# A minibinder against a UspA domain-containing protein from Bacteroidota

Target, the UspA domain-containing protein: MKKILIPTDFTVKSLILVRETIEQATEEKIQIVLVHGIQPPSSITELLFFSKSKLINSLQTEEFINACKLIKSKYQSRISSMYVDIIMGNNRSYFHNYLTGNQIDEIYFPLNYKMAVKHPLSFDIIHLLKKCPIKSTALDCLQNPVNINAETEQISDLFFTKLQTVNLHEA

Starting binder, 74 residues: MSRELLLELFRVVIEMNQEYGFSKKLRKKLIKDIYEIILKNVGGDEEKAKKMFNELAKEVEEEYGVGFEELLKD

The predicted pose of the binder on its target:
């Protein structure tokens, strides 16, 4: 079963990448991992009390969690599993080991999208994704038309009314 | 600070470095943090701190099979 890595910034808008990935994927069922980059803590005290699960839980808003549930429900015939993970540090060697160790087959990543900063140690992993040795696909689905308040849009608006807005702006 | 908590500091550095591949700069910083904690624990006595650091480091190295000198190298 194909496992696909998609970057996330824990915003509802970033989850449009999941919809577009599913629509382009040819496989009947896929596994999805949503990955966020976090620099490692720089002090022994912070490291001693580090918990990946607590960090992930603290970054997930109620809106993000609900959007993930809606995507899983809508695409239940296409998604075998979808989960959130973090990678620590931007070292290419460890990123390649992460891909192998987690059996990642493909990457889908956004074009022209600046990831939101949710944590002081957050970083955008796009530069790791662009020079990766496995198959990758670039998606240009988060930019036009520019909506500064896209993160505040209702979940239903993101998944059901998108096309009509685009036609109006071309006039 | 208990001896077991001091040992845990060494363990977390080894375990997290094995999982995430810390930079040499970060590894040196974390080991320096451990030494500074030990130094404070012995009232600033550098000879006692060095002796305790080496004793605890050796115990954890035997447990994990990984030397702290290797963590400090390139």
């Amino acid at each position: 079963m194909k496992k696909i890595l998609i970057p996330t910034d824990f915003t509802v808008k970033s989850l449009i990448l999941v919809r577009e990935t599913i629509e382009q994927a040819t496989e009947e069922k896929i596994q999805i991992v949503l990955v966020h980059g976090i620099q490692p803590p720089s002090s022994i005290t912070e490291l001693l009390f580090f918990s990946k699960s607590k960090l992930i839980n603290s970054l997930q808003t109620e809106e993000f969690i609900n959007a993930c549930k809606l995507i899983k429900s809508k695409y239940q015939s296409r998604i075998s599993s979808m989960y959130v993970d973090i990678i620590m540090g931007n070292n290419r060697s460890y990123f390649h080991n992460y891909l192998t160790g987690n059996q990642i087959d493909e990457i889908y990543f956004p074009l022209n999208y600046k990831m939101a900063v949710k944590h002081p140690l957050s970083f955008d992993i796009i530069h790791l994704l662009k020079k990766c040795p496995i198959k990758s696909t670039a998606l240009d689905c988060l930019q036009n038309p520019v909506n500064i308040n896209a993160e505040t849009e209702q979940i239903s608006d993101l998944f059901f009314t998108k096309l009509q807005t685009v036609n109006l702006h071309e006039a | 600070m208990s001896r077991e908590l001091l040992l845990e500091l060494f363990r977390v550095v080894i375990e997290m470095n094995q999982e995430y591949g810390f930079s040499k700069k970060l590894r040196k910083k974390l080991i320096k943090d451990i030494y500074e904690i030990i130094l404070k624990n012995v009232g600033g006595d550098e000879e006692k701190a060095k002796k305790m650091f080496n004793e605890l480091a050796k115990e954890v190295e035997e447990e994990y099979g990984v030397g702290f000198e290797e963590l400090l190298k390139d």

The site centers on a stretch of the target where the loop residues P40, P41, S42 and S43 lead into the helical I44, L47 and L48, followed by F50 and K52. A neighboring patch contributes M88 from a strand, N91 from a loop, and S93, Y94 and N97 from a helix. The binder faces this largely nonpolar surface with its first two helices and the loop between them.

All structures and effects on binding described here are computed, not measured in a laboratory.

## The first helix and the target's L47 and L48

The first variant is V12->W, in the binder's first helix, where valine rests against the target's L47 and L48. Predicted affinity falls sharply, and no reliable complex emerges. The two leucines probably leave room for a compact side chain but not for an indole ring.

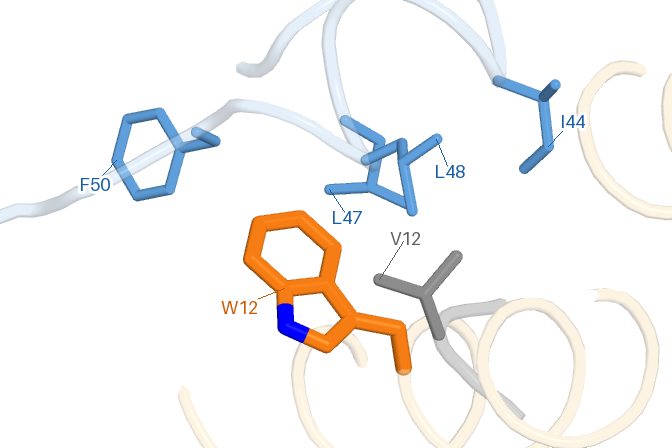
V12->W beside the target's I44, L47, L48 and F50, with the old side chain in gray, the new one in orange and target residues in blue. Only one of the repeated predictions is pictured each time, with dashes for its possible hydrogen bonds; the text follows the consensus of the predictions, so the two can differ.

E19->D/D33->A alters both helices. E19 only grazes the target's Y94, whereas D33 lies against the target's I44 and hydrogen-bonds to its backbone. The pair is predicted to be severely damaging, leaving the binder's placement uncertain. Alanine cannot form that side-chain hydrogen bond, a plausible cause, although the shorter acid at 19 may contribute.

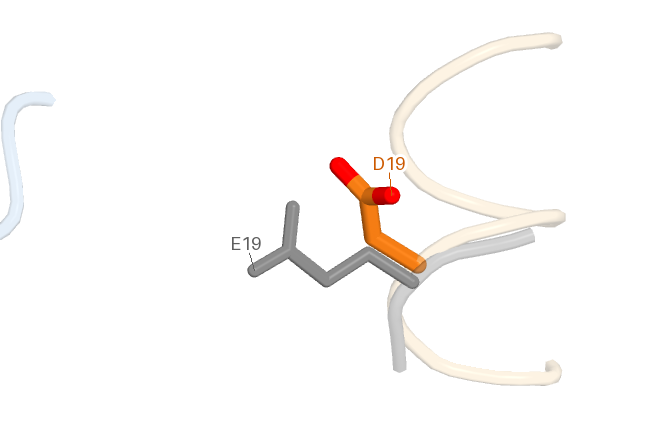
E19->D, laid onto the earlier design's pose, with no target residue near enough to be drawn.

In M16->E/F22->L, the first-helix methionine being replaced touches the target's L47 and F50, and the loop phenylalanine touches its P40 and L47. This variant is expected to be a far weaker binder, with no dependable pose. A carboxylate among nonpolar groups and the loss of a broad ring could each be costly.

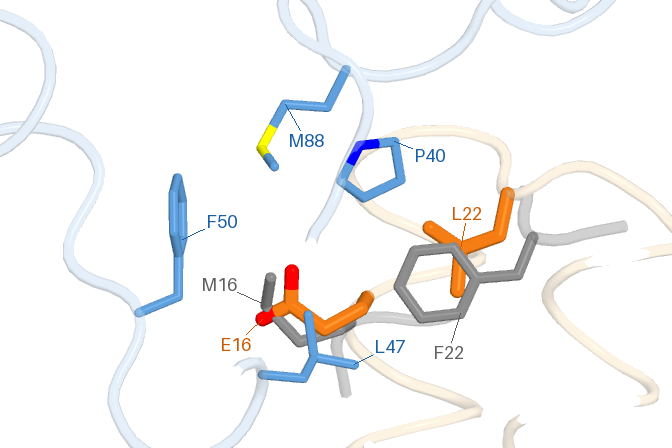
M16->E/F22->L with the target's P40, L47, F50 and M88.

M16->L changes the same methionine alone, keeping a hydrophobic group next to the target's L47 and F50. It is expected to reduce affinity greatly. Leucine retains only L47, and the binder's D33 loses its hydrogen bond to the target's I44. Meanwhile the binder's E19 forms a salt bridge with the target's K52, and its Y20 reaches the target's F50 and the backbone of G89. The branched side chain may shift how the binder sits, but these mixed changes do not explain so large a decline.

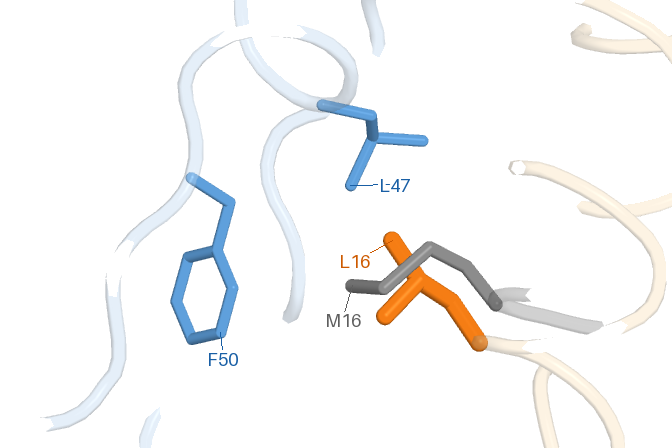
M16->L next to the target's L47 and F50.

## The second helix and the connecting loop

K29->I/L30->A replaces two second-helix neighbors. K29 hydrogen-bonds to the backbone of the target's S42, and L30 covers the target's S43, I44 and L47. The combination is predicted to impair binding heavily, and it yields no trustworthy structure of the complex. It removes a hydrogen-bond donor and much nonpolar bulk at once, so either loss could be responsible.

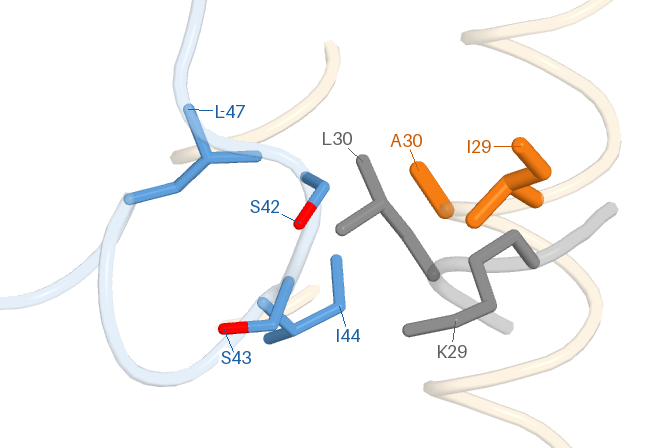
K29->I/L30->A with the target's S42, S43, I44 and L47.

E19->K/G21->Q concerns a first-helix residue and a loop residue that both just brush the target's Y94. Predicted affinity drops steeply, with no settled binding mode. Such faint original contacts explain little, though a lysine at 19 might be repelled by the target's nearby K52.

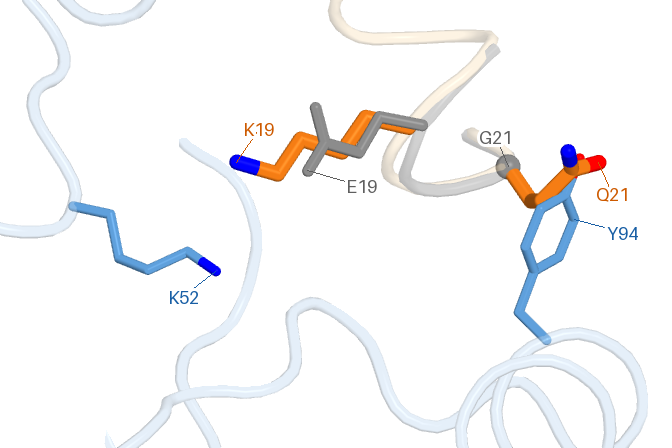
E19->K/G21->Q, laid onto the earlier design's pose, near the target's K52 and Y94.

The second-helix leucine in L26->K leans on the target's P40 and S42. This replacement is expected to give a weaker binder. Lysine still touches P40 but no longer S42, and its slender, charged chain is probably a poorer cover for the proline ring.

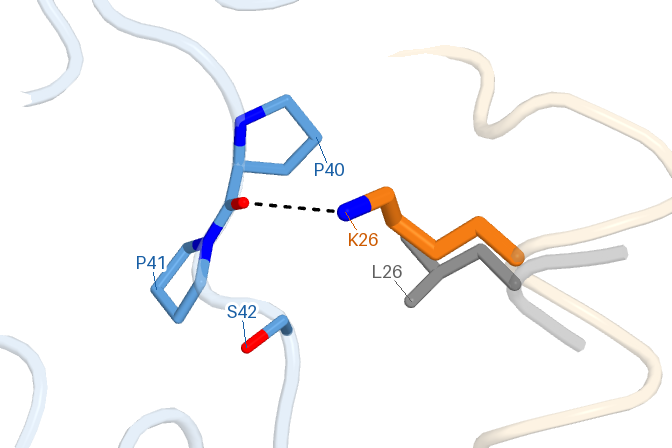
L26->K beside the target's P40, P41 and S42.

Y20->R/G21->P spans the end of the first helix, where Y20 rests on the target's M88 and G21 skims the target's Y94. The predicted damage to binding is large, and the binder has no well-defined position. Arginine brings charge to a nonpolar contact, while proline restricts the turn and removes a backbone NH. Either could disturb this corner.

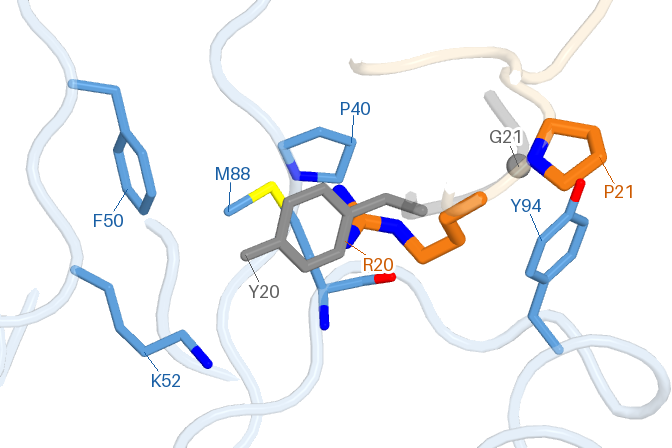
Y20->R/G21->P, laid onto the earlier design's pose, with the target's P40, F50, K52, M88 and Y94.

E8->L/K29->Q pairs a first-helix glutamate that scarcely reaches the target's L48 with the lysine bonded to the target's S42 backbone. Predicted affinity falls. L8 now sits against L48 and the binder's Y20 picks up the target's F50, but Q29 keeps only a faint touch on S42. The lost hydrogen bond may outweigh the added nonpolar contact, although neither replacement is tested alone.

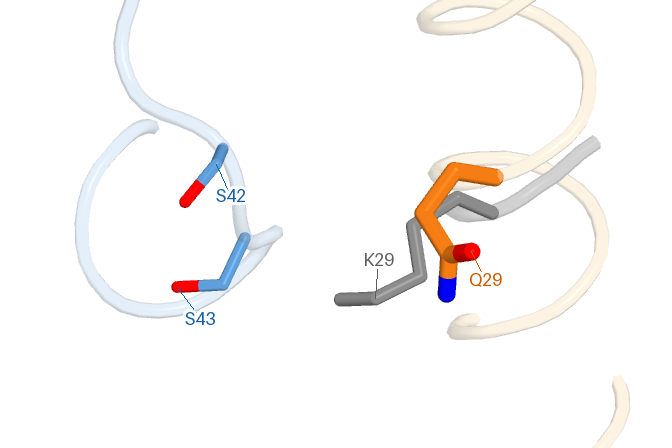
K29->Q beside the target's S42 and S43.

## The target's M88 patch and proline loop

Y20->Q/L30->Y/I37->V is again made on the starting design. Y20 contacts the target's M88, L30 its S43, I44 and L47, and the second-helix I37 lightly meets its I44. The variant is expected to enhance affinity and becomes the best design so far. Y30 keeps the leucine's contacts and adds a hydrogen bond to the backbone of the target's P41. Q20 stays against M88 and hydrogen-bonds to its backbone and to the target's Y94. V37 remains marginal, and the binder's E19 pairs with the target's K52. Adding polar bonds while preserving packing probably helps, but no single replacement can take the credit.

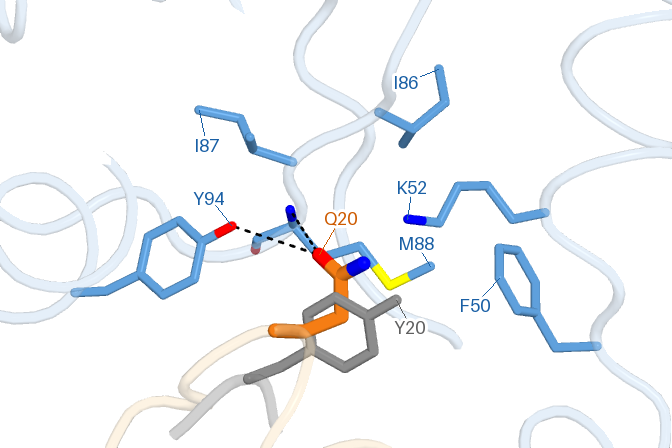
Y20->Q among the target's F50, K52, I86, I87, M88 and Y94.

On this new background, E19->I/F22->M/L26->Y alters the salt bridge to the target's K52, the ring on its P40 and L47, and the leucine on its P40. A much weaker binder is expected. I19 has no lasting target contact, M22 only grazes L47 and Y94, and Y26 stays on P40. The binder's Q20 gains a backbone hydrogen bond to the target's Y94. Thinner packing at 22 is a likely cost, perhaps along with the missing salt bridge.

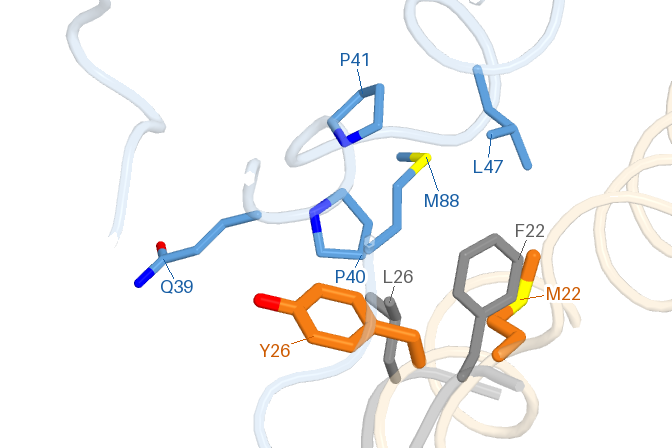
F22->M/L26->Y with the target's Q39, P40, P41, L47 and M88.

E8->P/Q20->I/Y30->P replaces a light contact with the target's L48, the glutamine bonded to its M88 and Y94, and the tyrosine spanning its P41, S43, I44 and L47. Predicted affinity collapses, and no credible complex forms in the model. Proline tends to break helices, and here one enters each binding helix, so the variant says little about isoleucine at 20.

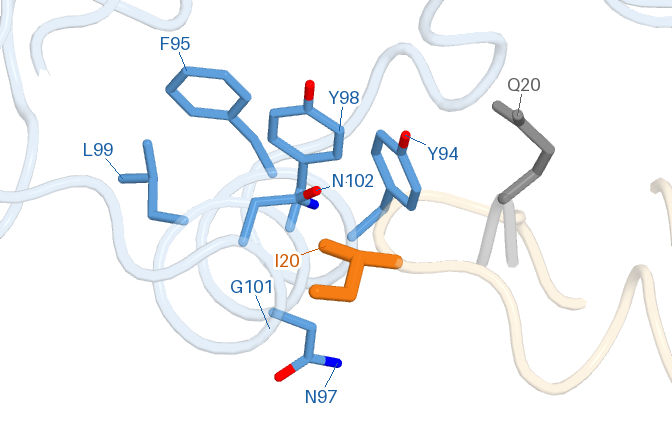
Q20->I, laid onto the earlier design's pose, near target residues including Y94, F95, N97 and Y98.

Q20->Y restores the original residue in place of the glutamine that hydrogen-bonds to the target's M88 and Y94. Predicted affinity rises, making this the best design so far, with Y30 and V37 retained. Y20 lies on M88 without either hydrogen bond, and the binder's E19 loses its salt bridge, while the backbone of its G21 now bonds to the target's N91. An aromatic face apparently suits M88 better than an amide does. The earlier gain therefore probably came from the second helix, most plausibly Y30.

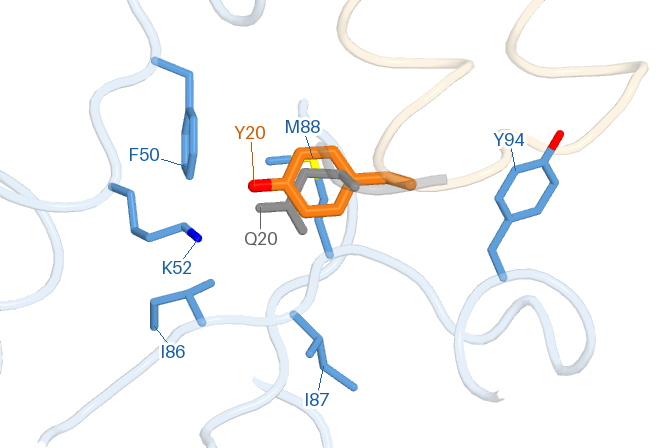
Q20->Y with the target's F50, K52, I86, I87, M88 and Y94.

M16->A/M52->L shortens a side chain that now touches the target's L47, F50 and M88, and changes a third-helix binder residue with no persistent target contact. The pair is predicted to be tolerated, with affinity essentially unchanged, and is not carried forward. A16 touches only L47, and the salt bridge from the binder's E19 to the target's K52 returns. Methionine's reach seems dispensable here, so the earlier leucine result may reflect its shape or the different background.

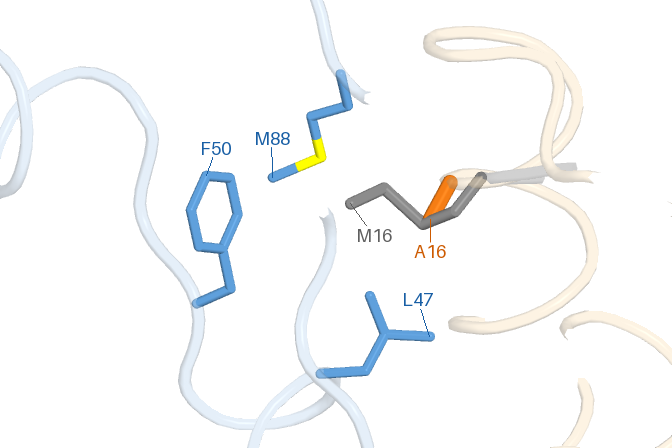
M16->A beside the target's L47, F50 and M88.

Y20->R/F22->Y changes two aromatic residues that share the target's M88, with F22 also touching its P40 and L47. This is expected to reduce affinity drastically, and the pose becomes unreliable. Both variants containing R20 fare this way, which suggests that the charge is unwelcome, but neither isolates it. A buried hydroxyl at 22 could also be costly.

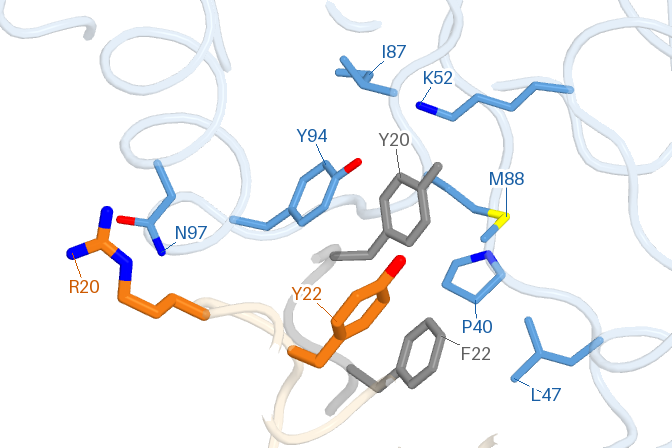
Y20->R/F22->Y with the target's P40, L47, K52, I87, M88, Y94 and N97.

## The rim at the target's L48 and N91

E8->R/G21->K replaces the glutamate grazing the target's L48 and the glycine whose backbone bonds to the target's N91. The pair is predicted to be advantageous, and both replacements enter the best design so far. R8 settles against L48, while K21 keeps the backbone bond and adds packing on N91. The binder's E19 now rests on the target's Y94, and its M16 loses the target's F50. Long side chains may lay their methylene groups on the rim while keeping their charges in water, though the two contributions cannot be separated.

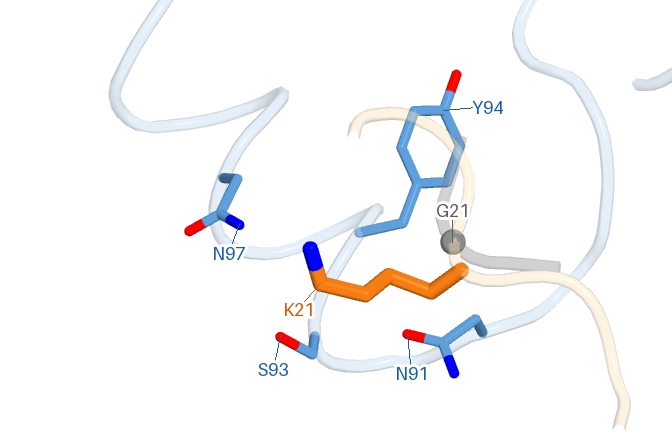
G21->K near the target's N91, S93, Y94 and N97.

## The backbone around the target's I44

Y30->G removes the side chain that hydrogen-bonds to the target's P41 and covers its S43, I44 and L47. Binding is predicted to be greatly impaired, with no convincing pose. Glycine probably leaves a cavity at the center of the interface and also loosens the helix.

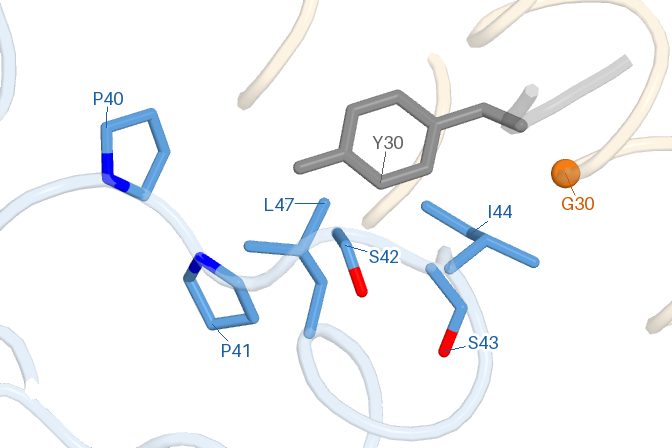
Y30->G with the target's P40, P41, S42, S43, I44 and L47.

D33->Y exchanges the aspartate that touches the target's I44 and hydrogen-bonds to its backbone. Predicted affinity falls a long way, and the binder cannot be placed with confidence. A short carboxylate suits an exposed backbone NH near the start of a helix, whereas tyrosine is probably too bulky to take its place.

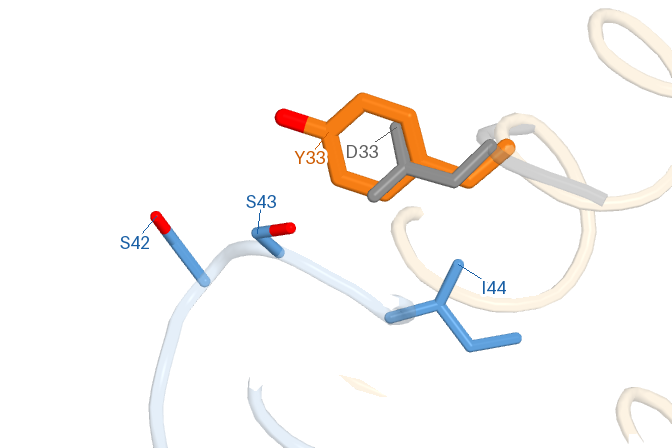
D33->Y beside the target's S42, S43 and I44.

## What the target asks of a binder

The best design overall carries E8->R/G21->K/L30->Y/I37->V relative to the start. It is expected to be a much stronger binder, and its interface is modeled with confidence.

Final binder: MSRELLLRLFRVVIEMNQEYKFSKKLRKKYIKDIYEVILKNVGGDEEKAKKMFNELAKEVEEEYGVGFEELLKD

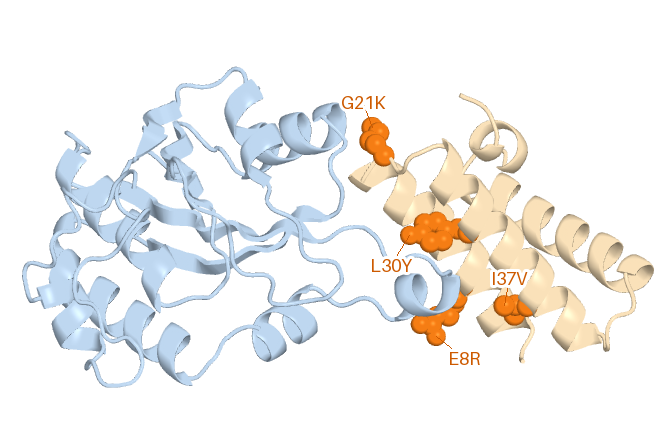
The whole final complex, with the target in pale blue, the binder in pale orange and side chains that differ from the start as orange spheres.

The predictions favor a close nonpolar fit around the target's I44, L47 and L48, supplied by the binder's L9, V12, Y30 and I34, although L9 and I34 are never varied. Position 12 appears to need a compact side chain, and position 30 a large one, with tyrosine also reaching the target's P41 backbone. The binder's Y20, F22 and L26 extend this cover over the target's M88 and P40, favoring aromatic rings at 20 and 22 and leucine over lysine at 26. Position 16 accepts methionine or, in one paired variant, alanine.

The favored polar contacts are largely with the target's backbone: the binder's D33 to I44, K29 to S42 and Y30 to P41. At the rim, long basic residues at binder positions 8 and 21 are favored as a pair. Every variant that replaces the binder's E19 fares poorly, always alongside other changes, yet its salt bridge to the target's K52 does not track predicted affinity.

The predictions argue against bulk at binder positions 12 and 33, leucine at 16 and glycine at 30. Less directly, they also disfavor proline in the binding helices and new charges in the nonpolar center.